The target is an acyl-CoA thioesterase from Croceimicrobium.

Target sequence: MIVHEIPKIVEAKDLDDLNHVNNVVYLQWVQDVASSHWFSRAGKNTGVIWVVRKHEIEYLAPAHLGDELSLRTWVESMEGLTSLRKVEILRGTEVICCCTSQWIMLDAKSFRPRRISPELAALFIEQS

Starting binder: GRRRRRRQILFQAMPGVAHALDYRDGRLVSADVEPNGFFDANPPRVRLSRRQKRRLRRQARRLIRRYAPDQAAEIRIIFN

Here is the predicted structure of the unmutated complex.
Amino acid sequence: MIVHEIPKIVEAKDLDDLNHVNNVVYLQWVQDVASSHWFSRAGKNTGVIWVVRKHEIEYLAPAHLGDELSLRTWVESMEGLTSLRKVEILRGTEVICCCTSQWIMLDAKSFRPRRISPELAALFIEQS
Amino acid sequence: GRRRRRRQILFQAMPGVAHALDYRDGRLVSADVEPNGFFDANPPRVRLSRRQKRRLRRQARRLIRRYAPDQAAEIRIIFN
């Protein structure tokens, strides 16, 4: 399992008028760590784009101003046209949010679905 | 505690618009048509035609039937 991790400190801009981290912000963090992982392994100018088909997200505990969070992600499968990605958002050892996302790979020029090559999948999934 | 956990299933419906199925304590409580918060913290507001709203309601009904068939008649579709 190839795990990617980035830090996030909760800032005032992440809070709504009720001093809570808004649900849309959690989704932004999910997409941020996914993007960070993709570029770290695949680089730029790959000729593909990813579109989300589905996020399934669970909000387990609130986040507060100044919290030092870890955004963790890994790809659970990459088969055919889709990848299944997991994200965990942690405060220390506590998972405060988890998300499973289905992404579809498209050719960047035609916008048609494109099959994920074994070489590309190997960048994200350990071979057994 | 854990019985009050919020869960969402979010689907891209069209550029700038998502369906959100909101769950509390394992039960679907609402089906929203949302501005495209997936991709931008401050998305431009999408104006929807009557035809687009009708299509989005049909899509939302299909999603409700798929993910919460026992609650399909009681779930209200909300445009936000």

All structures and binding effects described here are computed predictions, not measurements.

The first mutant combines L10H, F11N and A41M. Binder Leu10 packs against target Leu27 and His55 and shares a backbone hydrogen bond with His55. Binder Phe11 rests on target Lys54, and binder Ala41 grazes target Gln28. Predicted affinity falls sharply. The binder shifts, losing the His55 packing and the salt bridge from its Arg7 to target Glu56, while Met41 finds no steady partner. Polar replacements for hydrophobic strand residues are a plausible cause.

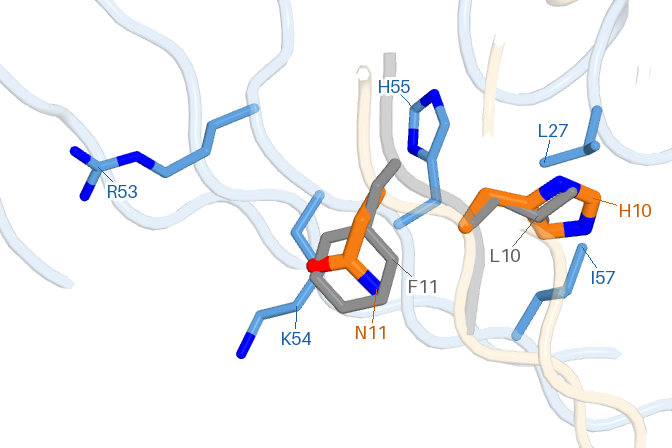
L10H and F11N near target Leu27, Lys54 and His55, with old side chains gray, new ones orange and target residues blue. Only one of the repeated predictions is pictured each time, with dashes for its possible hydrogen bonds; the discussion ignores those that don't recur across predictions.

The starting design remains the running best and receives R5H, Q12K and Y67R. Its Arg5 forms a salt bridge with target Glu58, its Gln12 brushes target Val52 and Arg53, and its Tyr67 skims target Lys54. This mutant comes out behind in the prediction. The salt bridge is gone, and the new Lys12 and Arg67 lie near target Arg53 and Lys54, respectively. Repulsion between positive charges may contribute.

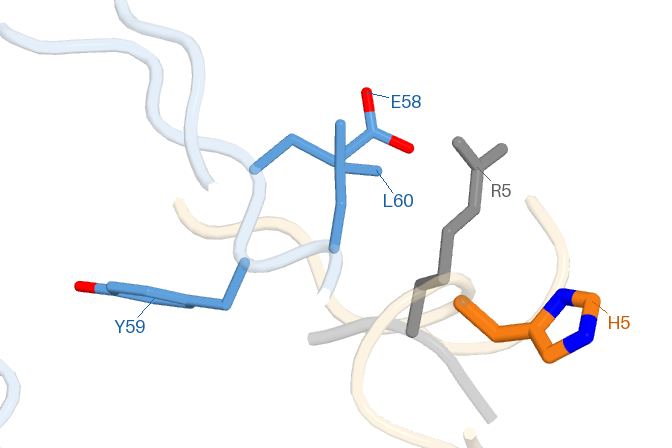
R5H beside target Glu58, Tyr59 and Leu60.

L10E alone replaces the leucine lying against target Leu27 and His55. The result is expected to be a far weaker binder. No reliable binding arrangement emerges, probably because a carboxylate is costly to bury against a hydrophobic surface.

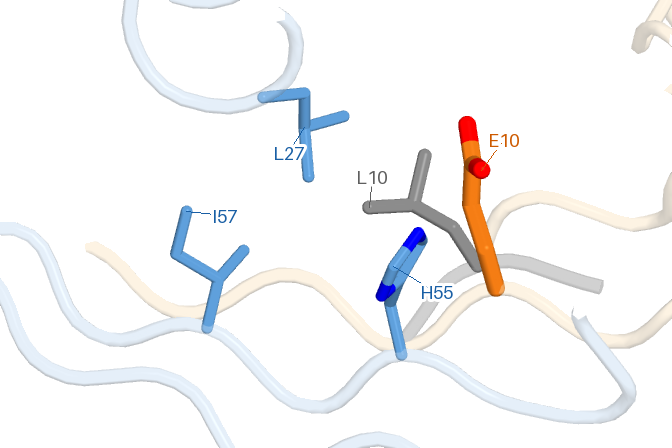
L10E among target Leu27, His55 and Ile57.

R5H by itself removes the arginine paired with target Glu58. Predicted affinity is essentially unchanged. The histidine only brushes target Glu58, Tyr59 and Leu60, so this salt bridge appears dispensable. The earlier setback involving R5H therefore probably owes more to Q12K, Y67R or their combination.

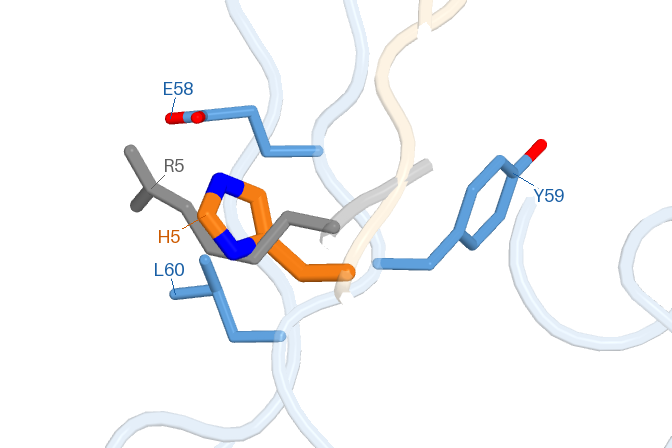
R5H near target Glu58, Tyr59 and Leu60.

R7Y, L10V and Y67A alter the binder's salt bridge to target Glu56, its packing on Leu27 and His55, and its light contact with Lys54. The mutant comes out far behind in the prediction. Binder Tyr7 hydrogen-bonds to target Glu56 and lies along Glu56, Ile57 and Glu58, but Val10 no longer packs on target His55. Binder Ile9 and Ala67 are both out of contact with target Lys54. Valine may be too short for leucine's place, though its effect is not isolated.

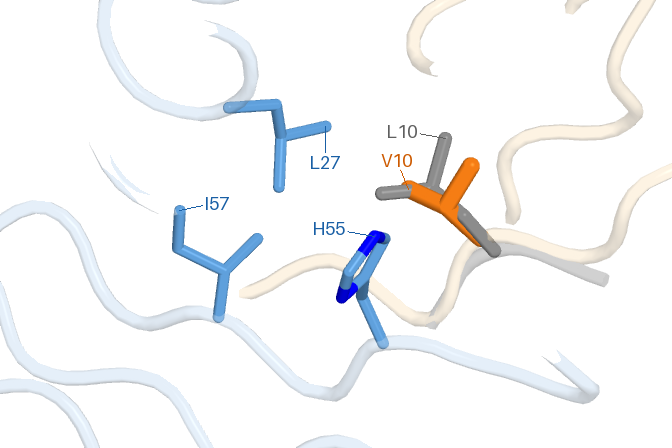
L10V with target Leu27, His55 and Ile57.

The next mutant carries R6Q, A20L and P35F. Binder Arg6 packs on target Tyr59 and pairs with its backbone, whereas binder Ala20 and Pro35 have no steady target contact. Predicted affinity holds level. Gln6 preserves both interactions and adds a hydrogen bond to target Asn23, and binder Gln12 gains one to the backbone of target Val52. Leu20 and Phe35 stay clear of the target. Extra hydrogen bonds may bring little when they merely replace bonds to water.

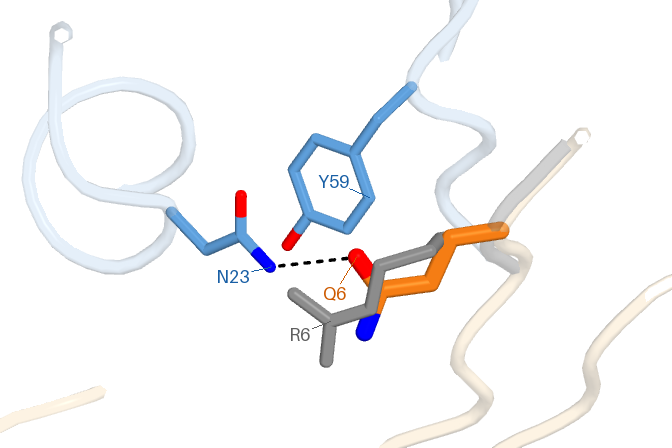
R6Q beside target Asn23 and Tyr59.

R5T, R6Y and F11M change the binder residues that meet target Glu58, Tyr59 and Lys54, respectively. Predicted affinity falls steeply. The binder has no dependable placement, so contacts cannot explain the loss. Since its Arg5 and Arg6 have each been replaced without harm, suspicion leans toward F11M, although threonine or tyrosine could be unsuitable too.

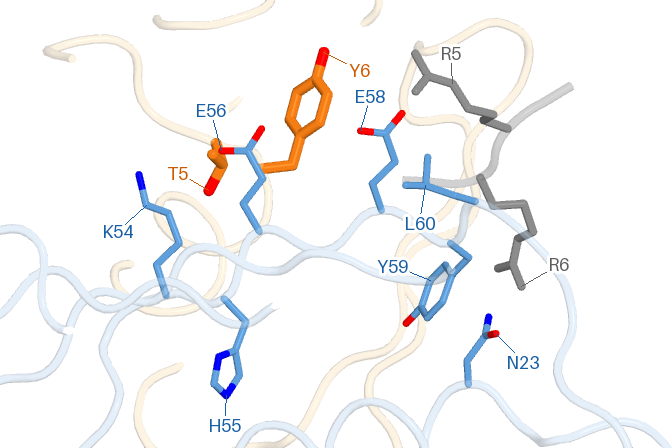
R5T and R6Y near target Glu58 and Tyr59, with the mutant laid onto the earlier design's pose.

I9G, L10H and D40H come together. Binder Ile9 packs on target Lys54 and Glu56, binder Leu10 covers target Leu27 and His55, and binder Asp40 makes no lasting contact. A much weaker binder is expected. The prediction settles on no convincing complex. Glycine removes a side chain and tends to loosen a strand, which could compound the loss of leucine next door.

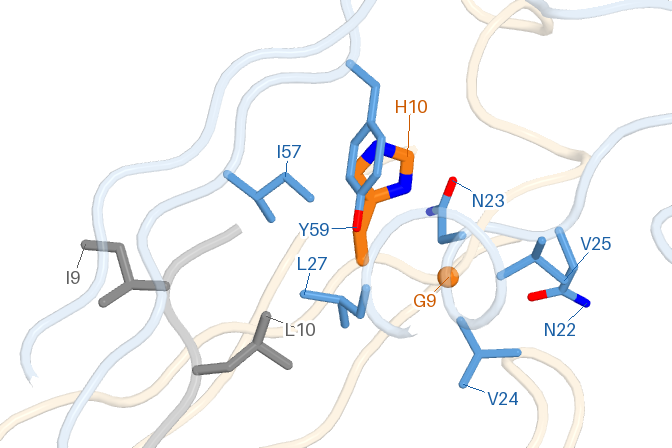
I9G and L10H near target Val24, Leu27 and Ile57, with the mutant superimposed on the earlier pose.

Another mutant joins F11L, Q12A and F38L. Binder Phe11 and Gln12 lie by target Lys54 and Val52–Arg53, while binder Phe38 packs on target Leu27 and makes a backbone hydrogen bond to target Gln31. It finishes far behind in the prediction. Again the binder's position is uncertain. Trimming several side chains may remove too much nonpolar surface, and every mutant lacking binder Phe11 so far has fared badly.

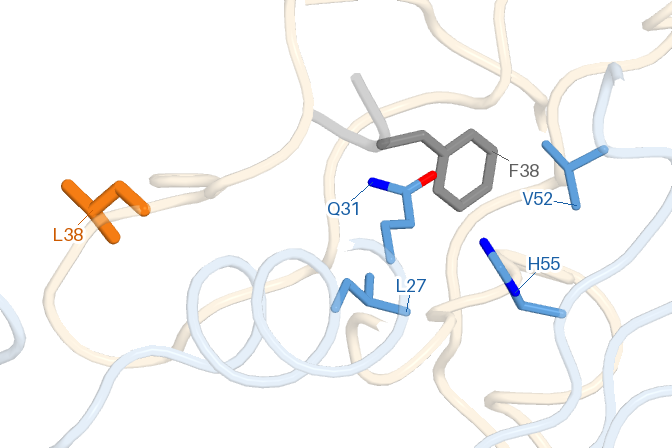
F38L near target Leu27, Gln31, Val52 and His55, with the mutant overlaid on the earlier pose.

R6V, Q8R and I78A are then applied, still to the starting design. Binder Arg6 and Gln8 both pack on target Tyr59. Gln8 also hydrogen-bonds to that tyrosine and pairs with the backbone of target Ile57, while binder Ile78 has no steady target contact. Predicted affinity falls. Val6 retains its contacts, and binder Phe38 gains packing on target Val52. Arg8 keeps the backbone pairing but packs on Ile57 instead of engaging Tyr59. Losing the glutamine's fit is a likely cost, though I78A could also affect the fold.

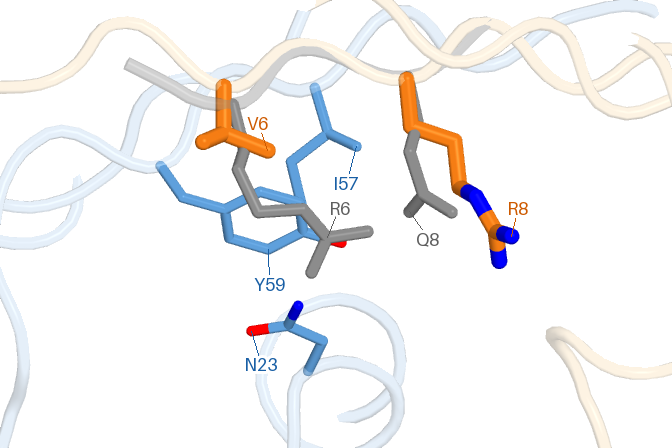
R6V and Q8R with target Asn23, Ile57 and Tyr59.

R6Q alone tests the arginine resting on target Tyr59. The prediction puts it level with the running best. Glutamine keeps the packing and backbone hydrogen bond, this time without the bond to target Asn23. The position apparently does not need a positive charge.

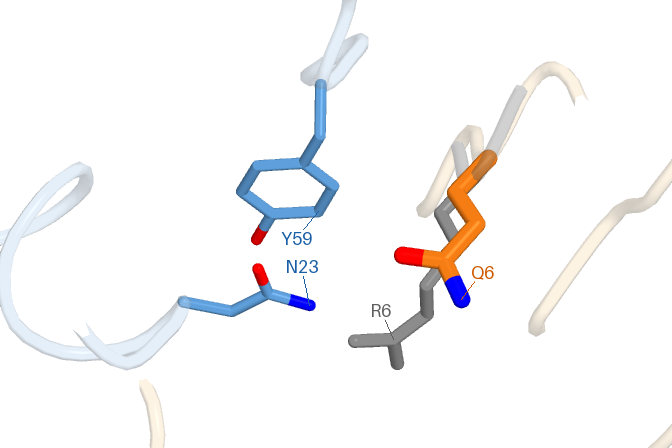
R6Q alongside target Asn23 and Tyr59.

Q12P replaces the glutamine that only grazes target Val52 and Arg53. Predicted affinity rises, and this mutant becomes the running best. Proline packs against both residues. Binder Phe38 takes over from Phe39 in contacting target Val52, and binder Ile9 leaves target Lys54. The compact nonpolar ring probably suits the valine and the hydrocarbon stem of the arginine, and it may also steady the end of the binder's strand.

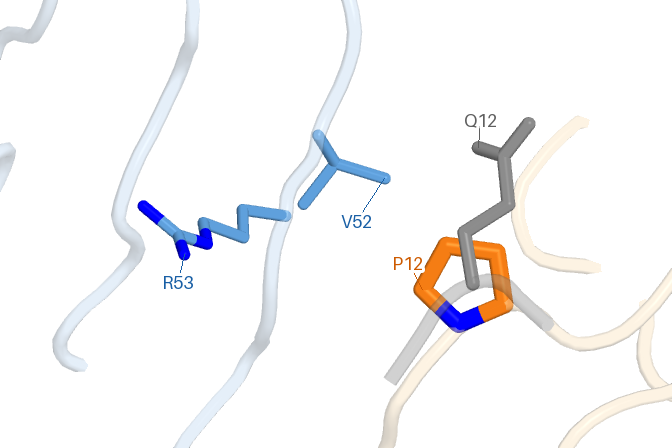
Q12P against target Val52 and Arg53.

On this background come P12Q, E34F and F38V. Binder Pro12 packs on target Val52 and Arg53, and binder Glu34 has no stable partner on the target. Binder Phe38 now contacts target Leu27, Gln31, Val52 and His55. The mutant is expected to be a weaker binder. Gln12 forms a backbone hydrogen bond with target Arg53 but lacks proline's packing, Val38 only skims target Leu27 and Gln31, and Phe34 stays away. Renewed packing by binder Ile9 and Phe39 does not compensate. Reversing Q12P may be enough to explain the decline, so valine's share is unclear.

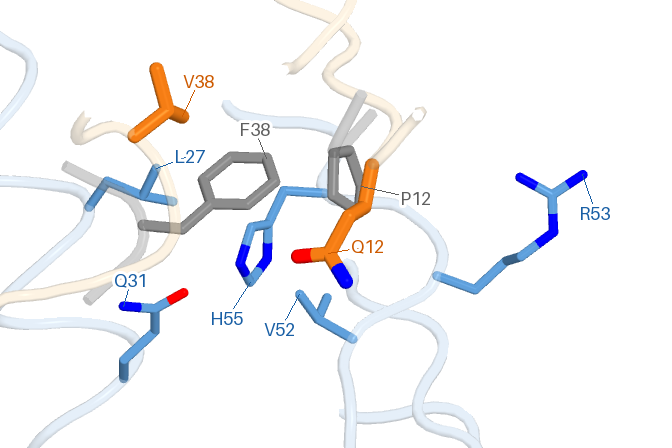
P12Q and F38V among target Leu27, Gln31, Val52, Arg53 and His55.

R5W, R7K and D22N are added to the Q12P design. Here binder Arg5 and Asp22 have no steady target contact, while binder Arg7 forms a salt bridge with target Glu56 and packs on Glu58. The mutant comes out ahead in the prediction, and all three edits carry forward. Lys7 keeps the packing but loses the salt bridge, Trp5 lightly touches target Asn23 and Tyr59, and Asn22 remains uninvolved. These contacts do not explain the gain, and no single edit can be credited.

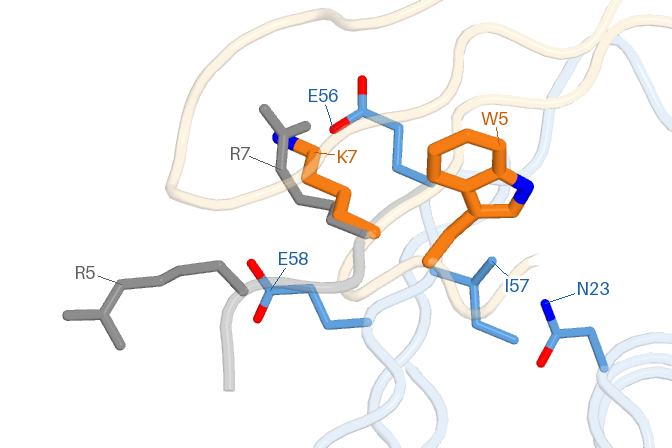
R5W and R7K near target Asn23, Glu56, Ile57 and Glu58.

F38L alone edits the new running best, whose Phe38 packs on target Leu27 and bonds through its backbone to target Gln31. Predicted affinity barely moves, and the edit is not kept. Leucine retains the hydrogen bond and packs on target His55 instead. An aromatic ring seems unnecessary here, which points toward F11L or Q12A in the earlier mutant containing F38L, although the background differs.

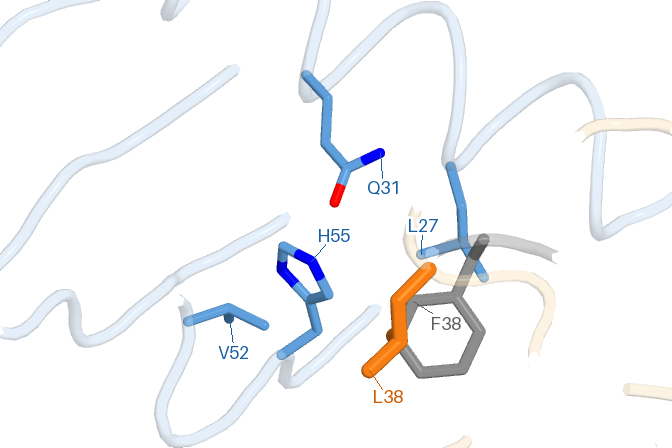
F38L beside target Leu27, Gln31, Val52 and His55.

R2I changes a binder loop residue with no steady target contact. The mutant is expected to bind about as well as the running best, which stays in place. Isoleucine merely brushes target Leu18, probably too lightly to matter.

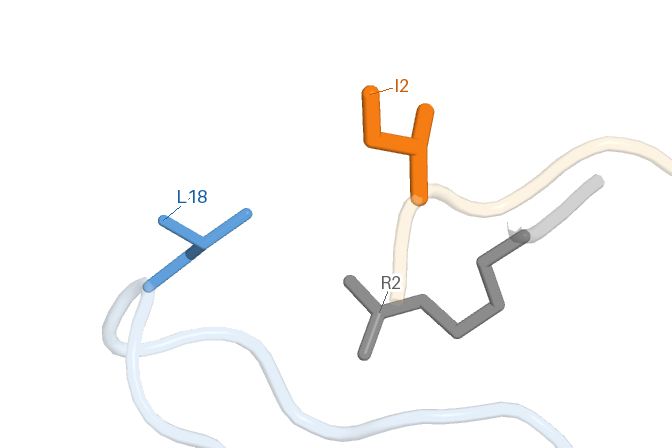
R2I near target Leu18, with the old binder laid onto the new pose.

The best design overall carries R5W, R7K, Q12P and D22N. It comes out ahead of the start in the prediction, with a confidently modelled interface.

Final binder: GRRRWRKQILFPAMPGVAHALNYRDGRLVSADVEPNGFFDANPPRVRLSRRQKRRLRRQARRLIRRYAPDQAAEIRIIFN

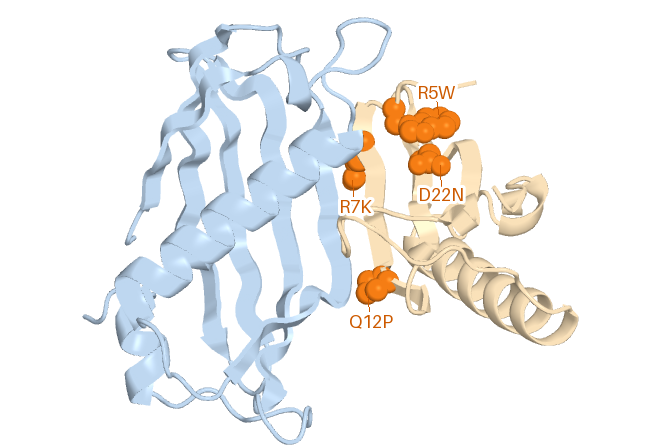
The final complex, with the target pale blue, the binder pale orange and side chains that differ from the start as orange spheres.

The predictions favor a binder strand that pairs with the target's strand, with binder positions 6, 8 and 10 making backbone hydrogen bonds to target Tyr59, Ile57 and His55. Leucine at binder position 10, against target Leu27, is the clearest side-chain requirement, and proline at 12, against target Val52 and Arg53, is the only isolated gain. With less certainty, they favor keeping binder Gln8 on target Tyr59, Ile9 on Glu56 and Phe11 on Lys54. The binder's loop should offer sizeable hydrophobic residues: phenylalanine or leucine at 38, near target Leu27 and Gln31, and the untested Phe39 against target Val52. In the final model, binder Tyr67 also hydrogen-bonds to target Lys54.

Binder position 6 accepts arginine or glutamine, and salt bridges to target Glu56 and Glu58 appear optional. The predictions argue most firmly against a negative charge at binder position 10. From combined edits, they also discourage histidine or valine there, glycine at 9, replacing Phe11, and adding positive charge beside target Arg53 and Lys54.